The target is a UspA domain-containing protein from Carboxydothermus: MFKKILVGIDGSAKGDKALEMAIGLAKESGAEIHLVHVIPWPNLPNVFPPGAIAYVPESVIQDLTNELKAKAEKTLKERLLKVEEAGVSGKIKVLEGEPASAIVNYAQEEGVELIVVGNRGISGVKELLLGSVSHKVSQLARCPVLIVK

The starting design is a 74-residue minibinder: MTEEEVYKAYVKRIIRVAEKQVREELKKEGKDKDIEELTLYKEAFKGNYHIEAKIKRNGEVLGEYDIFVKNIIN

Predicted structure:
């Protein structure tokens, strides 16, 4: 629990509650916080009709990806300021892919000891569809998971 | 100290931090005296834990948390 905490960031007010909780825990343990946002790029079919993706120019896909990354980095940098103002060490990371798997794989690769997420969209996808991303993280993660509702 | 005792200590720490933050929010409104702490425990078998925790004031849920802890030793 005490060296690395991952926080899923979606920019919502409820996502900020997860960040506040993570900051409180990091202050007690001296942990660093990894602020993570997932761009759900493999979910491109949800943006385009089936079959239409094959006709989208690669340059359009790259431009959209770059815009989403820039927006994600801005969101994460704003939250990083809050972490640093609280006297906590922080890093930001933009991930791409299926949100639960991306978070769990990153946490495993980086040796994250606690994952903190809100009950709503880690990647900006409407979590209310199932509440499934946060619970999938809880099912797949090898470290403790805290869901802040 | 058992594995279960370690995980319960994690849960207590998380709840303590959550309660502190809720009290700080309520203190800004002058309402911090009536906080109830209510922890609901629900354990899965074979070393996997799911703990539900709520912080309430007069029946109103002010904070709600799910804590999932797997047997990390395999």
């Amino acid at each position: 629990m005490f060296k690395k905490i991952l926080v899923g960031i979606d920019g919502s007010a409820k996502g900020d509650k997860a960040l506040e909780m993570a900051i409180g825990l990091a202050k007690e343990s001296g942990a660093e916080i990894h602020l993570v946002h997932v761009i759900p790029w493999p979910n491109l079919p949800n943006v385009f009709p089936p079959g239409a993706i094959a006709y989208v120019p690669e340059s359009v896909i790259q431009d959209l990806t770059n815009e989403l990354k820039a927006k994600a980095e801005k969101t994460l940098k704003e939250r990083l300021l809050k972490v640093e103002e609280a006297g906590v060490s922080g890093k930001i990371k933009v991930l791409e892919g299926e949100p639960a798997s991306a978070i769990v794989n990153y946490a495993q690769e980086e040796g994250v000891e606690l994952i903190v997420v809100g009950n709503r969209g880690i990647s900006g996808v409407k979590e209310l569809l199932l509440g499934s991303v946060s619970h999938k993280v809880s099912q797949l993660a090898r470290c403790p998971v805290l869901i802040v509702k | 100290m058992t594995e279960e005792e370690v995980y319960k200590a994690y849960v207590k720490r998380i709840i303590r931090v959550a309660e502190k933050q809720v009290r700080e929010e309520l203190k800004k409104e002058g309402k911090d005296k009536d906080i109830e702490e209510l922890t609901l425990y629900k354990e899965a078998f074979k070393g996997n834990y799911h703990i539900e925790a709520k912080i309430k004031r007069n029946g109103e849920v002010l904070g709600e948390y799910d804590i999932f802890v797997k047997n990390i030793i395999n």

The site combines a target strand (V145 to K149), the loop leading into it, a helix (E20 to E28) and the N-terminal M1 and F2. Binder strand 4 pairs with the target strand through backbone hydrogen bonds from E64, D66 and F68, while binder helix 1 lies across the target helix and N-terminus. All structures and binding effects here, however plausible, are computed rather than measured. Each round alters the template, meaning the best design so far.

## Round 1

What does Y10H do to complex formation?

Prediction: Complex formation is disfavoured. Binder Y10, in helix 1, rests against target M1, F2 and P144. The smaller, more polar histidine probably covers this nonpolar patch less well, although the variant cannot be placed reliably on the target.

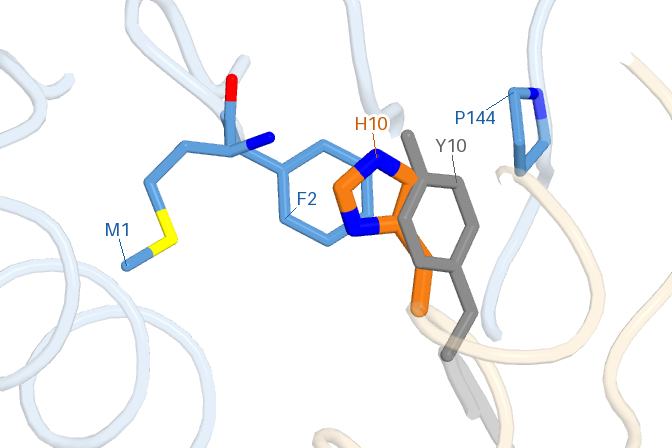
Y10H beside target M1, F2 and P144, with the old side chain gray, the new one orange and target residues blue. In every panel, a dashed line is a polar contact in that particular model; the text follows the consensus of the predictions, so the two can differ.

## Round 2

Does I67T+V69R hold the target more firmly than the template does?

Prediction: No, far less firmly. In binder strand 4, I67 grazes target V145 and L146, and V69 meets target P144. The variant has no dependable binding geometry. Polar or charged groups may suit this surface poorly, but the two effects cannot be separated.

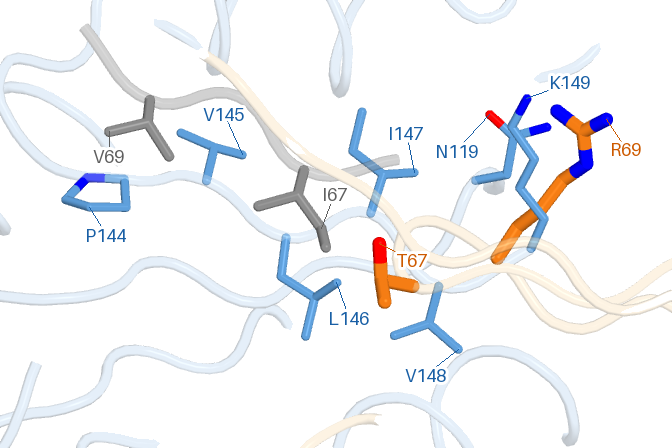
I67T+V69R overlaid on the earlier pose, along target P144 to K149.

## Round 3

Would R13L+F68Y outcompete the template for the target?

Prediction: No, it would lose heavily. Binder R13, in helix 1, touches target F2 and forms a salt bridge with E28; binder F68 lies against target S138 and I147. Leucine removes a charge and tyrosine adds a hydroxyl. Either could be responsible, and no reliable complex emerges.

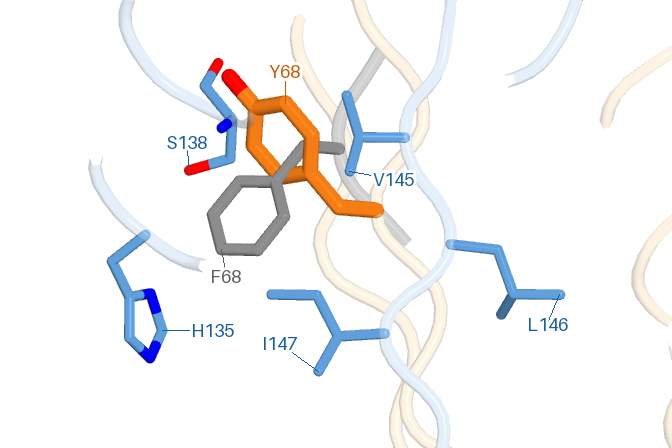
F68Y overlaid on the earlier pose, near target S138, V145 and I147.

## Round 4

Does L62A+D66V bind more tightly than the template?

Prediction: No, binding is much weaker. In binder strand 4, L62 has no lasting target contact, whereas D66 meets target I147 and forms a salt bridge with K149. Valine cannot supply that charge, a plausible cost, though the variant's placement is uncertain and L62A may contribute.

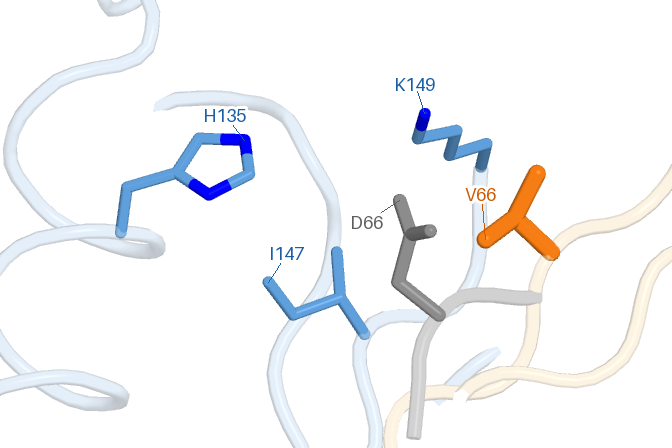
D66V overlaid on the earlier pose, near target I147 and K149.

## Round 5

If the template acquires V69L, which way does binding move?

Prediction: Upward, most likely, and V69L joins the template. Leucine keeps this strand 4 position nonpolar but touches target P144 more lightly than valine. Binder R13 gains contact with target M1, and binder Q21 with target M21, while binder I14 loses M21. The benefit may come from this wider adjustment.

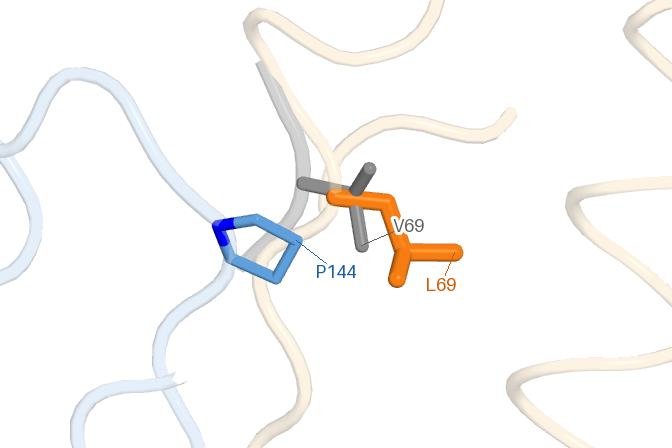
V69L beside target P144.

## Round 6

How does V17I affect complex formation?

Prediction: It is strongly disfavoured. Binder V17, in helix 1, nestles among target M21, G24, L25 and E28. Glycine lets helices approach closely, so isoleucine's extra carbon may crowd a snug fit. The variant yields no trustworthy pose to confirm this.

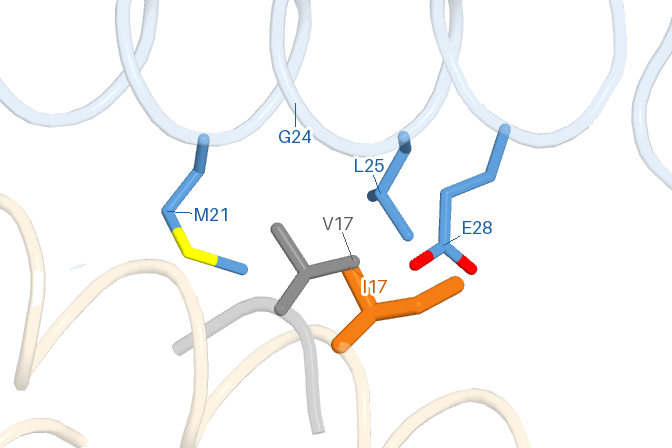
V17I overlaid on the earlier pose, among target M21, G24, L25 and E28.

## Round 7

Is the target held more firmly with Y65D+D66E?

Prediction: No, much less firmly. Binder Y65, in strand 4, covers target M21, L146 and V148, and aspartate would bring a charge to this hydrophobic patch. D66E keeps the charge facing target K149 but lengthens its reach. The variant's position is unresolved, and neither substitution is tested alone.

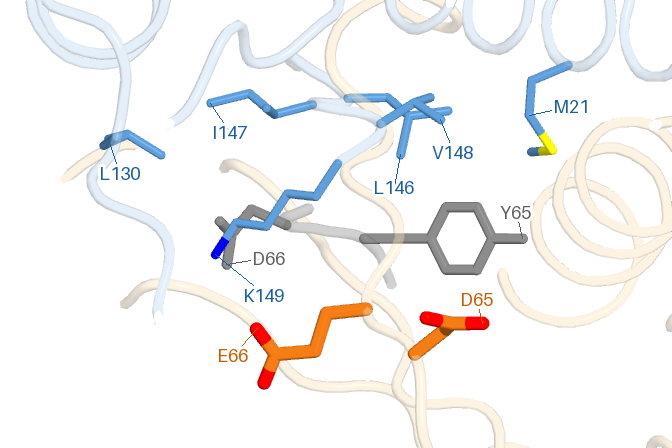
Y65D+D66E overlaid on the earlier pose, near target M21 and L146 to K149.

## Round 8

Would D34E+E60K beat the template in competition for the target?

Prediction: Yes, plausibly, and both substitutions are carried forward. Neither binder position, 34 in a loop or 60 in strand 4, contacts the target consistently before or after. A change in overall charge or fold stability could matter, but the contacts do not explain the gain.

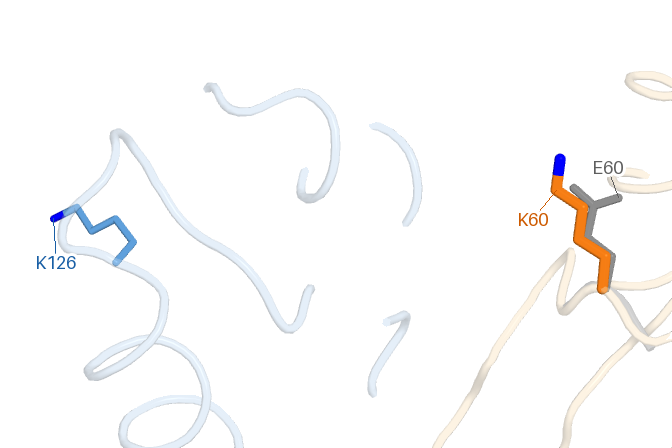
E60K with target K126.

## Round 9

Does I51Y make binding tighter?

Prediction: Yes, it binds more tightly, and I51Y enters the template. Neither isoleucine nor tyrosine at this binder strand 3 position engages the target steadily, and binder R13 loses its salt bridge to target E28. Any benefit seems indirect.

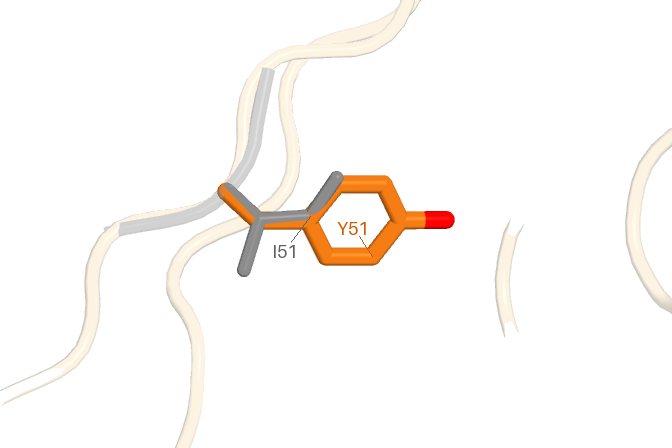
I51Y, with no target residue close enough to draw.

## Round 10

Which direction would binding take with I35E?

Prediction: Sharply downward. Binder loop position 35 has no persistent target contact in either form. Yet binder L69 loses target P144, and binder K70 loses target R142 and C143. Replacing a hydrophobic side chain with a charged one may disturb the binder's own fold.

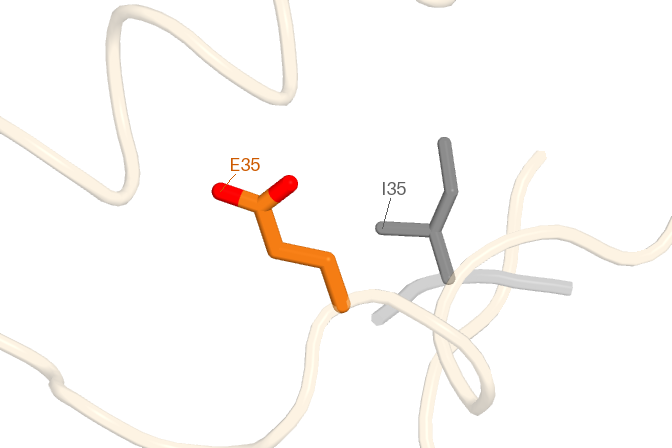
I35E, with the old binder overlaid on the new pose and no target residue near enough to draw.

## Round 11

What happens to complex formation with I35E+N71D?

Prediction: It is strongly disfavoured. Binder loop residue N71 hydrogen-bonds to the backbone of target R142, which aspartate only brushes. Binder K70 also loses its bond to target A141, while binder position 35 stays off the interface. Since I35E is costly alone, this pair cannot reveal the share of N71D.

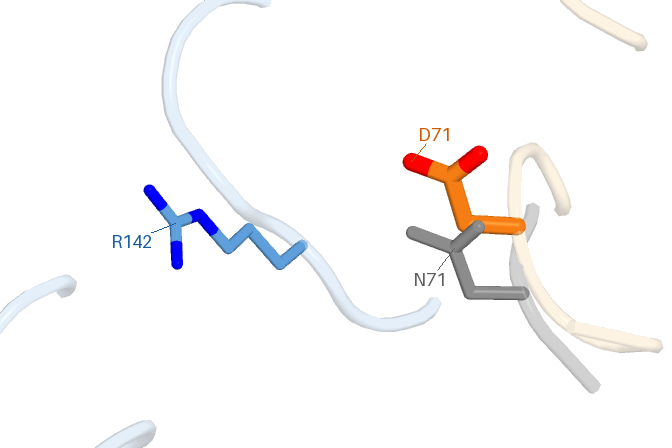
N71D beside target R142.

## Round 12

Does N71D alone leave the target more firmly bound?

Prediction: No, far less firmly. Binder D71 touches target R142, but the hydrogen bond is gone, probably because aspartate cannot donate one as asparagine does. The binder also shifts: its Y10 leaves target M1, and its Q21 and Y65 leave target M21.

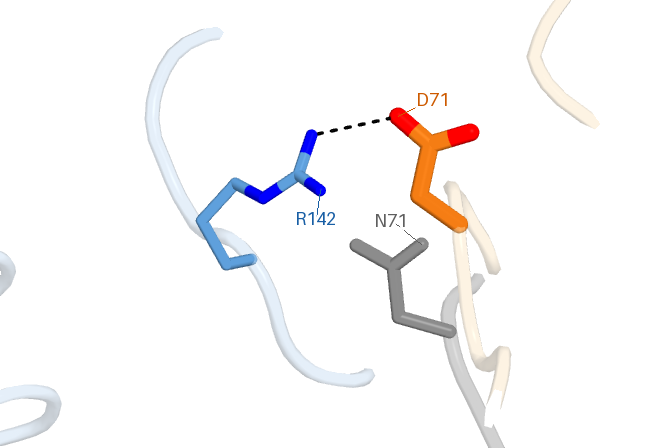
N71D with target R142.

## Round 13

Would E43P outcompete the template?

Prediction: No, it would plausibly lose. Binder position 43, in strand 2, makes no stable target contact with either side chain. Binder L69 and K70 nevertheless lose contacts along target R142 to P144. Proline lacks a backbone NH and may distort the binder's sheet.

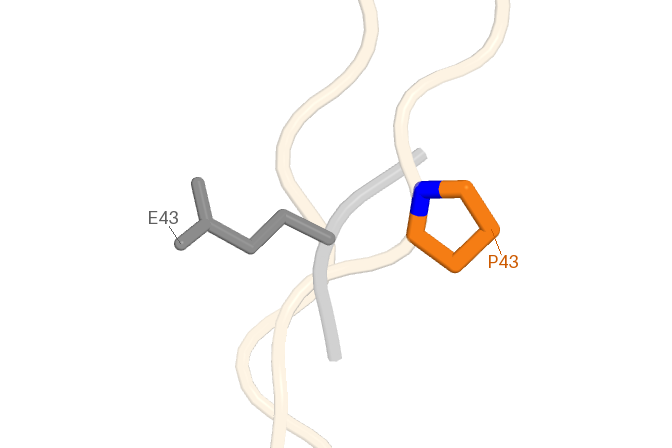
E43P, with no target residue within drawing range.

## Round 14

Is binding tighter with D66F?

Prediction: No, it is much weaker. Binder F66 keeps the backbone bond to target I147 and still touches I147 and K149, but cannot form the salt bridge, which is the likely cost. Elsewhere, binder R13 regains target E28, and target M21 trades binder Q21 and Y65 for I14.

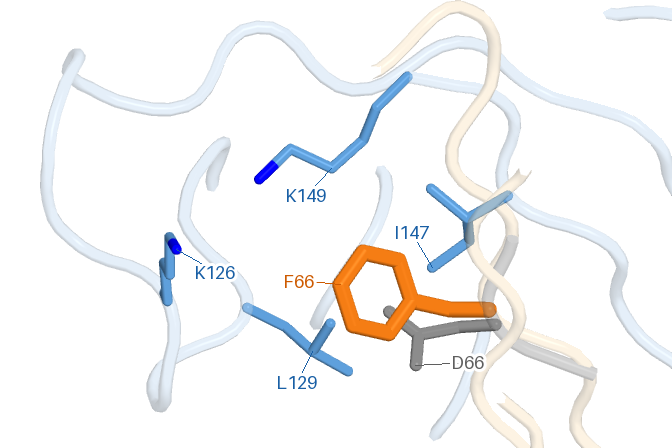
D66F near target K126, L129, I147 and K149.

## Round 15

Where does binding move if the template takes on Q21V?

Prediction: Downward, most likely. Binder Q21, in helix 1, touches target E20 and M21 and hydrogen-bonds to the E20 backbone. Valine retains both neighbours without that bond, suggesting that the glutamine amide is the useful part.

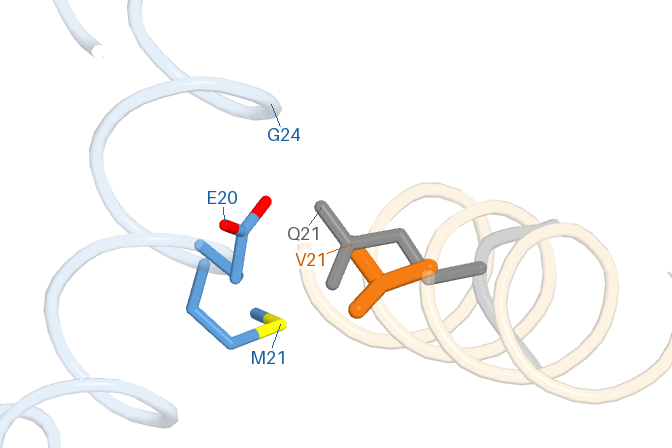
Q21V beside target E20, M21 and G24.

## Round 16

How does complex formation respond to E3K+I35E?

Prediction: It is heavily disfavoured. Binder positions 3, in helix 1, and 35 lack regular target contacts before and after. Binder K70 loses its hydrogen bonds to target S138 and A141 and its contact with R142. The outcome resembles I35E alone, leaving the effect of E3K unknown.

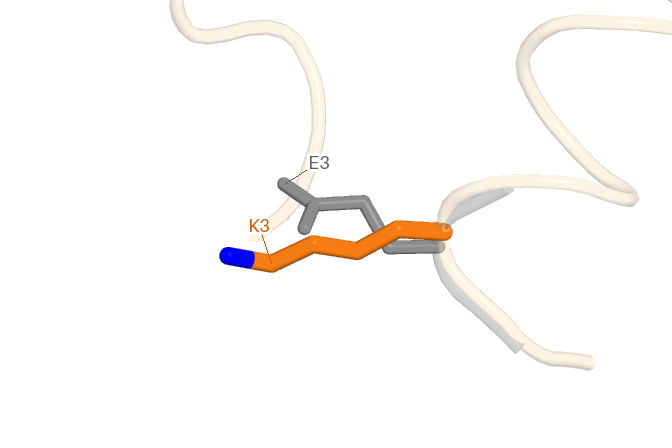
E3K, with no target residue near enough to show.

## Round 17

Does D66Y grip the target more firmly than the template?

Prediction: No, far less firmly. Binder Y66 keeps the backbone bond to target I147 and touches L130 and K149, but the salt bridge disappears. Binder N71 gains a bond to target A141, while binder K70 loses target S138, A141 and R142. As with phenylalanine, a ring seems a poor exchange for the charge.

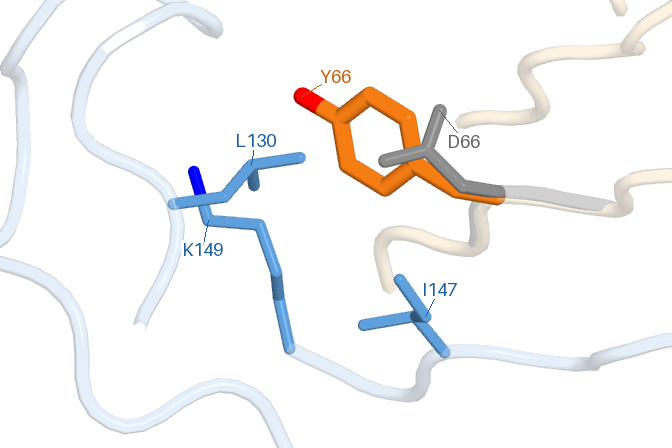
D66Y near target L130, I147 and K149.

## The final design

The best design carries D34E+I51Y+E60K+V69L and is predicted to bind far better than the start, with a confidently modelled interface.

Final sequence: MTEEEVYKAYVKRIIRVAEKQVREELKKEGKDKEIEELTLYKEAFKGNYHYEAKIKRNGKVLGEYDIFLKNIIN

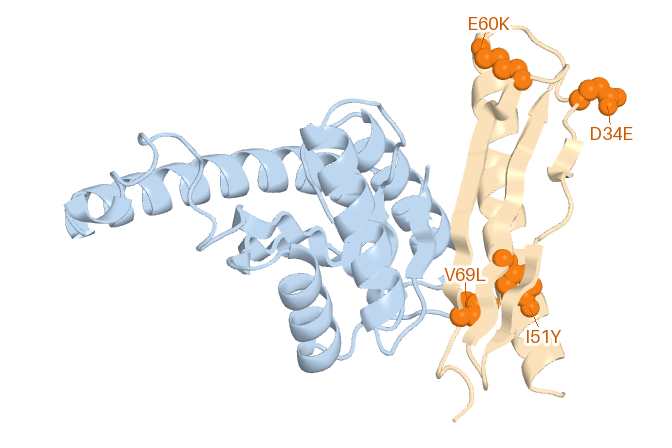
The final complex, with the target pale blue, the binder pale orange and side chains that differ from the start as orange spheres.

## What this target wants

The predictions favour a binder strand paired with target V145, I147 and K149. Aspartate at binder position 66 supplies a salt bridge to target K149, alongside binder E64, and aromatic replacements fare badly. Binder Y65 and F68 cover hydrophobic surface, though neither is tested alone, and leucine is preferred to valine at 69.

On binder helix 1, they favour tyrosine at 10 against the target's N-terminus, a compact valine at 17 opposite target G24, and glutamine at 21 to reach the target backbone. In the binder's last loop, K70 and N71 provide further hydrogen bonds to that backbone.

The predictions argue against enlarging binder V17, removing the amides at 21 and 71, or placing glutamate at 35 or proline at 43. Positions outside the interface also deserve attention: I51Y and the D34E+E60K pair improve predicted binding without steady target contacts of their own.